Minibinder variants against nuclear protein SET

The target was nuclear protein SET.

Target sequence: MNQSFVIKKSKIAGSGVFANKEIEKGQTICFLNGELCSLGEILKRVNEGKEEPSDPLGVDDEEYLDLDEVSRTFNHSCDPNSFIRGKNELVAIRDINKGEEITYDYSTTMNDNKEKIENAGRELWTCTCRCGSRNCRGIIDQFKTLPENIRQYYISNKFIPDFMLRKFT

Starting binder sequence: MSAPARELEFIVRQPEDYAFTGDGTLEQVEELLAEIERFRRAHKGELQYSYYVHRAYKQLRWIRYYLKLKEAAQ

All structures and effects on binding described here were computed, not measured.

Trial 1. Changing K to E at position 44 pushed predicted binding sharply downward. In a binder loop, K44 had hydrogen-bonded to the backbone of target G121 and rested against target E123. The variant could not be placed reliably on the target, so no new contacts were available to explain the drop. The starting design remained the current lead.

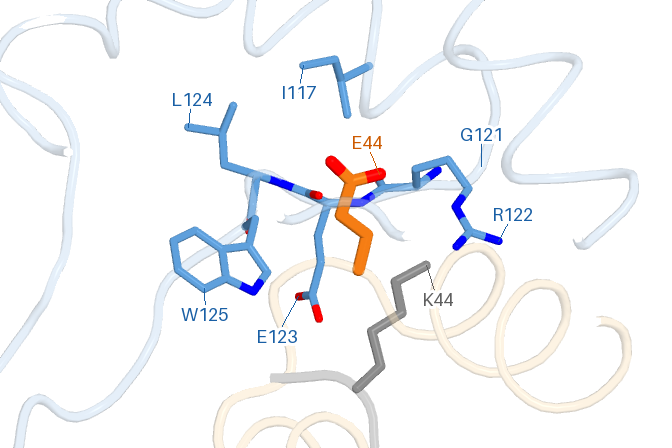
K to E at position 44, overlaid on the earlier pose, with the old side chain gray, the new one orange and target residues including G121, R122 and E123 blue. Throughout, dashed lines are the polar contacts of just the one model drawn; only those that persist from model to model count as bonds in the text.

Trial 2. Swapping K to E at position 44 and R to D at position 55 left a much stronger predicted binder, which became the current lead. The pose shifted, and binder E44 formed a salt bridge with target R122 and a hydrogen bond to the backbone of target E123. In helix 3, binder R55 had only grazed target G14, whereas D55 hydrogen-bonded to its backbone. Since E44 alone had fared badly, the gain appeared to need the change at 55.

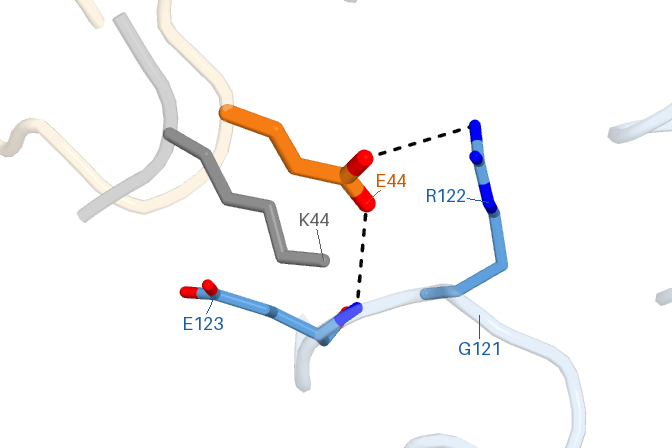
K to E at position 44, beside target G121, R122 and E123.

Trial 3. The form with E to F at position 37 and V to A at position 53 performed far worse in prediction than the current lead. The binder shifted, with F37 in helix 2 settling against target G49 and R40 leaving target P53. In helix 3, A53 lost valine's faint contact with target E52. Neither change could be blamed separately.

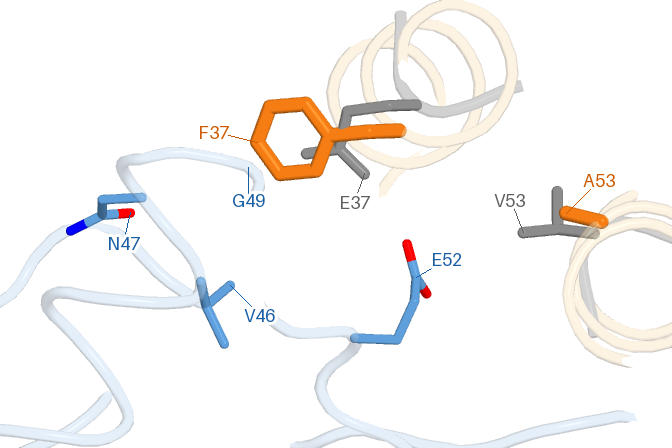
E to F at position 37 and V to A at position 53, with target V46, N47, G49 and E52.

Trial 4. After E to V at position 44, the binder was expected to bind far more loosely. Valine still lay against target E123, but the hydrogen bond to that backbone and the salt bridge to target R122 disappeared, and the pose moved. With binder D55 present, this loop position seemed to need polar bonds that a hydrocarbon side chain could not supply.

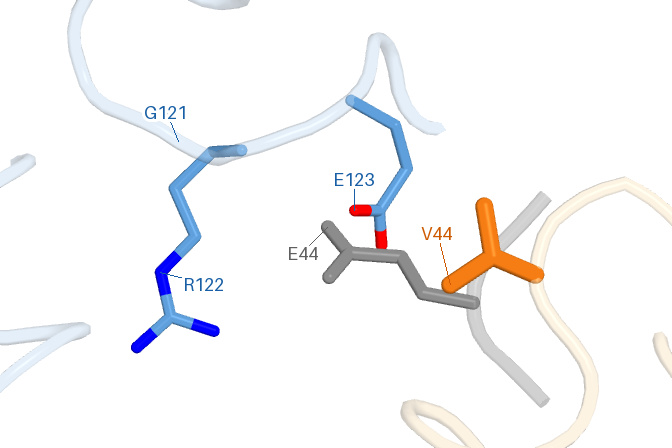
E to V at position 44, near target G121, R122 and E123.

Trial 5. With E to Q at position 7 in place, modelled binding was much weaker than for the current lead. Binder E7, in helix 1, had made no lasting target contact, and the variant had no dependable bound position. The contacts did not explain why removing this charge cost so much.

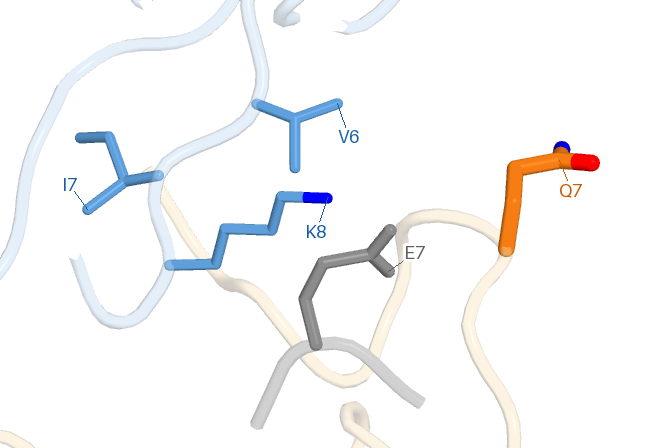
E to Q at position 7, overlaid on the earlier pose, with target V6, I7 and K8.

Trial 6. With S to A at position 2 and D to L at position 55, predicted affinity fell. Binder position 2, in a loop, had no stable target contact in either form. Binder L55 leaned on target A13 but gave up aspartate's hydrogen bond to the backbone of target G14. That exchange was the more plausible cause, although it was not tested alone.

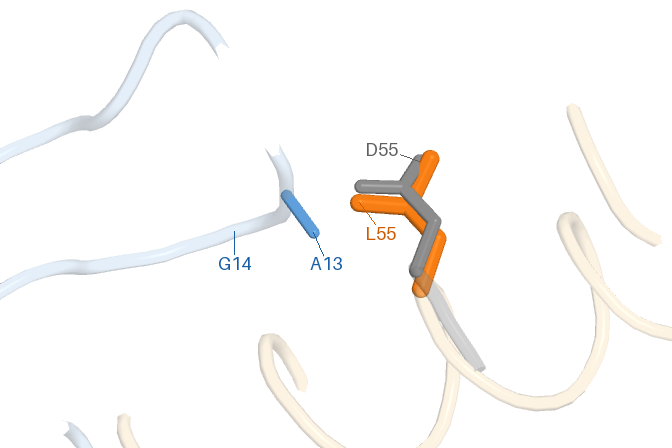
D to L at position 55, beside target A13 and G14.

Trial 7. Changing E to F at position 37 and Y to L at position 66 pushed computed binding upward, and both were carried into the current lead. Binder F37 lay against target G49, where the lack of a side chain can leave room for a ring. Binder R40, R41 and Y51 gained packing with target E52, R122 and T128, respectively. Position 66, in helix 3, held no target contact before or after. Because trial 3 had also included F37, the accompanying changes presumably accounted for the opposite outcomes.

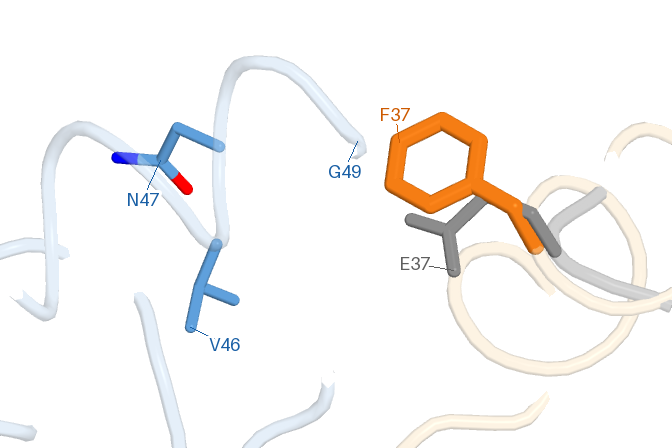
E to F at position 37, near target V46, N47 and G49.

Trial 8. Swapping Y to Q at position 51 and R to P at position 61, both in helix 3, left a weaker predicted binder. Binder Q51 preserved the hydrogen bond to the backbone of target I12 but lost the ring's packing against target T128. Binder R61 had formed salt bridges with target D55 and E69 and a hydrogen bond with target T73, while proline merely brushed E69. Lost charge pairing and proline's tendency to disrupt helices were both possible causes, as was the missing ring.

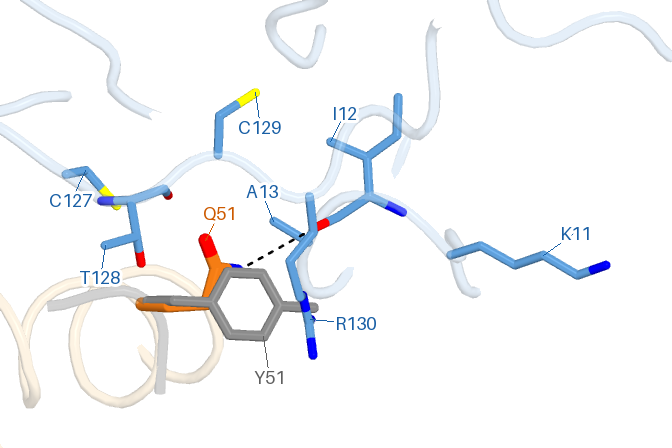
Y to Q at position 51, with target residues including I12, T128 and R130.

Trial 9. Against the target, the form with Y to D at position 52 and K to N at position 58 was predicted to perform far worse than the current lead. In helix 3, binder Y52 had hydrogen-bonded to target R130, and K58 had reached target N75 and the backbone of target R72 and T73. No trustworthy pose emerged for the variant. Asparagine may have been too short to replace lysine, but this trial did not separate the changes.

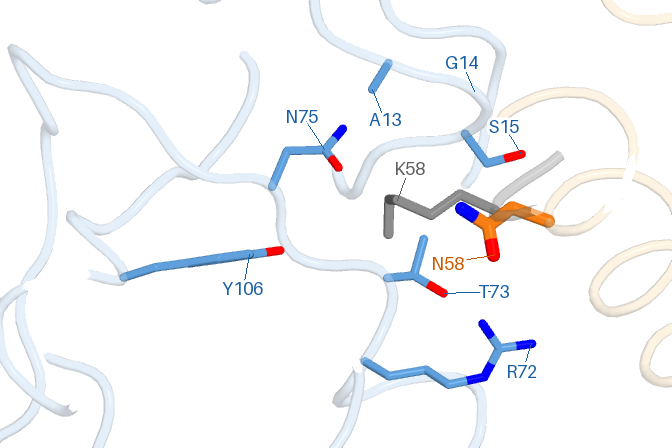
K to N at position 58, with target residues including A13, R72, T73 and N75.

Trial 10. After Y to W at position 52 and Y to Q at position 57, the binder was expected to bind about as before, and neither change was kept. Binder W52 no longer engaged target R130. Further along helix 3, Q57 hydrogen-bonded to target E52, whereas Y57 had bonded to target D55. This acidic patch seemed to accept either hydrogen-bond donor.

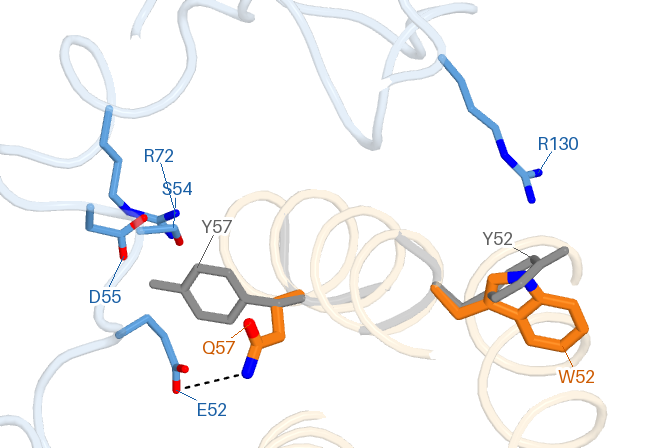
Y to W at position 52 and Y to Q at position 57, with target residues including E52, D55 and R130.

Trial 11. With F to R at position 10 in place, computed binding was about the same as for the current lead. Neither side chain at this helix 1 position made a persistent target contact, consistent with the indifference to a large change in chemistry. The binder kept F10.

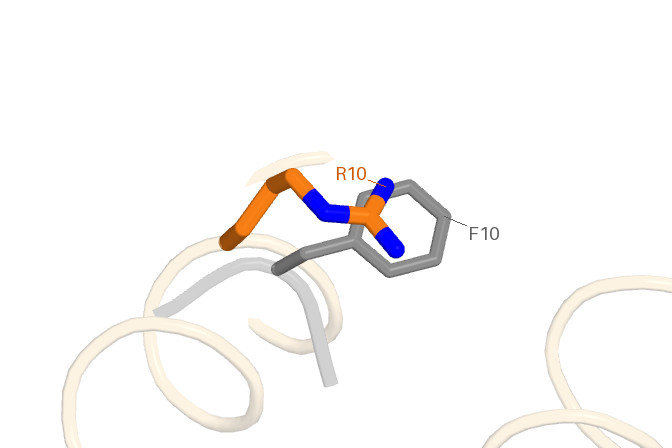
F to R at position 10, with no target residue close enough to draw.

Trial 12. With D to L at position 55 and R to Y at position 61, modelled affinity fell steeply. Binder D55, which in the current lead paired with target K9 and bonded to the backbone of target G14, gave way to a leucine resting on target A13. Binder Y61 touched target E52 and D55 and bonded to the E52 backbone, but lacked arginine's salt bridges to target D55 and E69. The drop exceeded that of trial 6, which also had L55, suggesting an added cost at position 61, though the backgrounds differed.

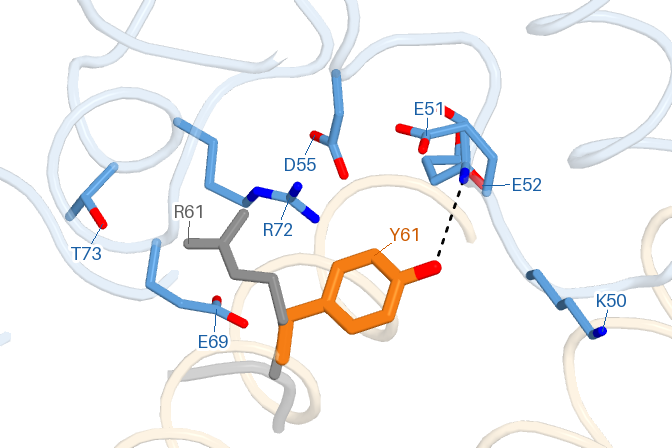
R to Y at position 61, with target residues including E52, D55 and E69.

Trial 13. Changing Y to D at position 52 and K to R at position 58 basically left predicted binding unmoved, and the current lead stood. Binder D52 lost contact with target R130. Binder R58 retained lysine's hydrogen bonds and added others to the backbone of target A13 and S15. Set beside trial 9, which differed only at 58, this pointed to a need for a long, positive side chain there, probably to reach backbone carbonyls.

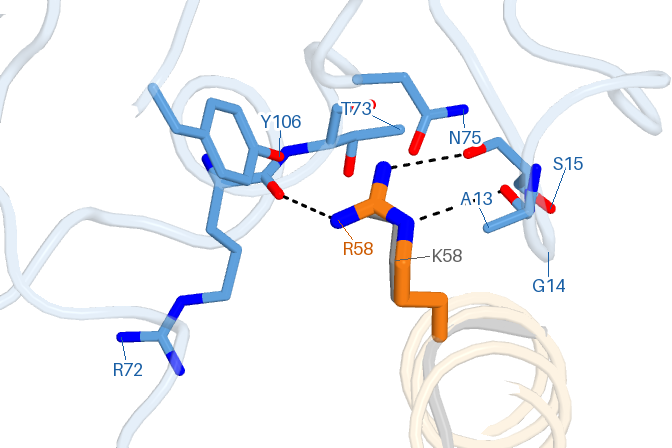
K to R at position 58, with target residues including A13, S15, R72, T73 and N75.

Trial 14. Swapping Y to D at position 52 on its own left a roughly equal predicted binder, which was not carried forward. Aspartate only skimmed target R130, so tyrosine's hydrogen bond and packing there appeared dispensable. This further implicated binder N58 in trial 9 and suggested that the extra bonds from R58 had added little.

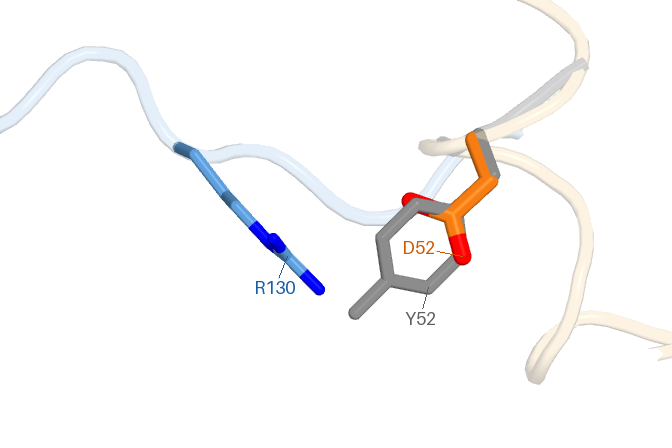
Y to D at position 52, beside target R130.

Trial 15. The form with E to I at position 16 and R to M at position 40 performed far worse in the model than the current lead. Binder position 16, in helix 1, had no regular target contact either way. In helix 2, M40 still touched target E52 but lost arginine's salt bridge to it and its packing against target P53. The missing charge was a reasonable explanation, although an effect of I16 on the fold could not be excluded.

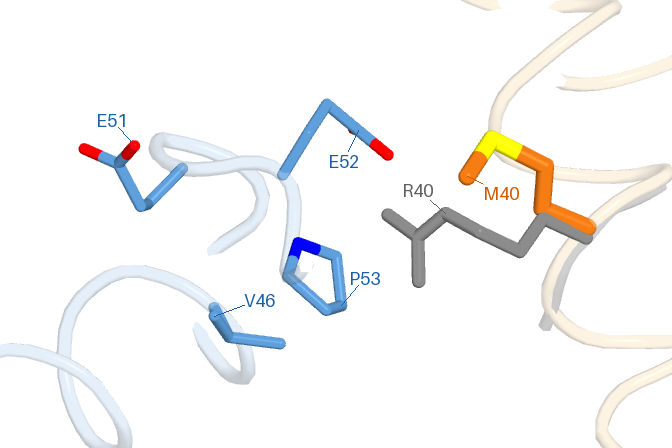
R to M at position 40, near target V46, E51, E52 and P53.

Trial 16. After F to D at position 37, the binder was predicted to bind much as before, and F37 stayed. Aspartate made only glancing contact with target G49, where the ring had packed. The ring therefore seemed to matter little, hinting that binder L66 had contributed to the gain in trial 7, though it was never tested alone.

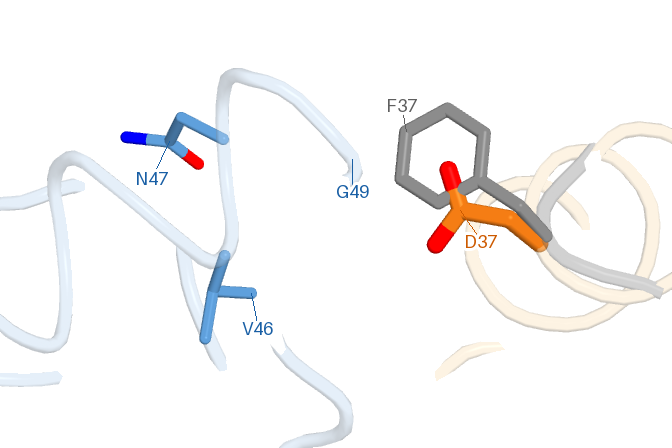
F to D at position 37, with target V46, N47 and G49.

Trial 17. With P to V at position 15 in place, predicted binding was stronger, and the variant became the current lead. Neither residue made sustained target contact. Elsewhere, binder R41 moved its hydrogen bond from the backbone of target V46 to that of N47, and binder Q59 lost its bond to target S15. These adjustments did not explain the gain; removing a proline may have steadied helix 1.

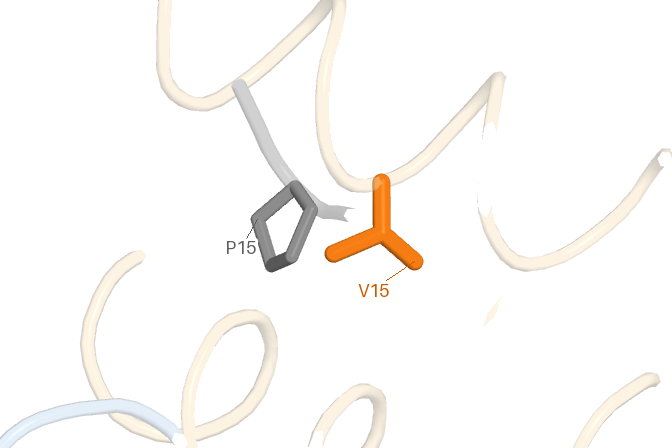
P to V at position 15, with no target residue near enough to show.

Trial 18. With G to N at position 45 and Q to T at position 59, computed affinity stayed about where it was, and neither change was adopted. In the binder loop, N45 gained a hydrogen bond and packing with target E123. In helix 3, T59 scarcely reached target G14, on which glutamine had rested. The effects may have been small or may have cancelled.

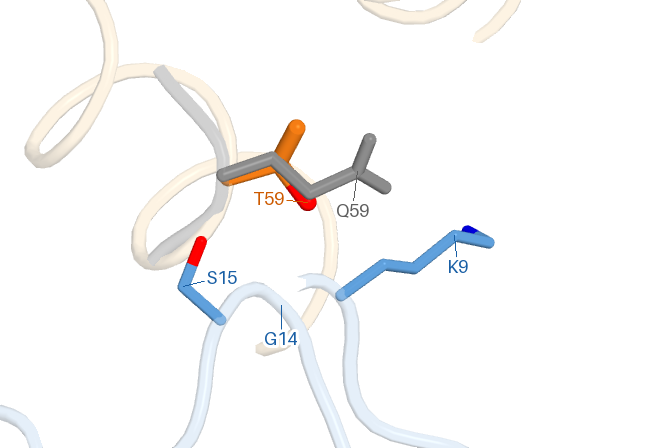
Q to T at position 59, near target K9, G14 and S15.

The best design overall came from trial 17 and was predicted to bind far better than the start. It carried P to V at position 15, E to F at 37, K to E at 44, R to D at 55 and Y to L at 66.

Final binder sequence: MSAPARELEFIVRQVEDYAFTGDGTLEQVEELLAEIFRFRRAHEGELQYSYYVHDAYKQLRWIRYLLKLKEAAQ

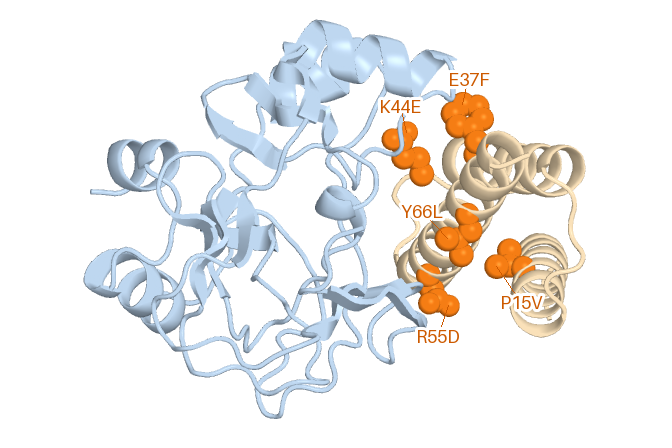
The final complex, with the target pale blue, the binder pale orange and side chains that differ from the start as orange spheres.

The predictions favored an interface carried by binder helix 3, supported by helix 2 and the loop between them. They preferred acidic residues at binder positions 44 and 55 together, facing target R122 and the G14 backbone, respectively. Position 58 suited lysine or arginine, long enough to reach target R72, T73 and N75. Arginine also appeared favored at 40, opposite target E52, and at 61, opposite target E69, although that evidence came from paired changes. Binder L47, S50 and H54 packed around target C127, and binder W62 and Y65 against target I7 and E69, but none was varied.

The predictions disfavored E44 without binder D55, valine at 44, asparagine at 58, and variants carrying leucine at 55 or an uncharged residue at 40 or 61. Binder positions 10, 37 and 52 tolerated quite different side chains, and extra hydrogen bonds alone did not ensure a gain. Positions without target contacts also mattered, with the predictions favoring glutamate over glutamine at 7 and valine over proline at 15.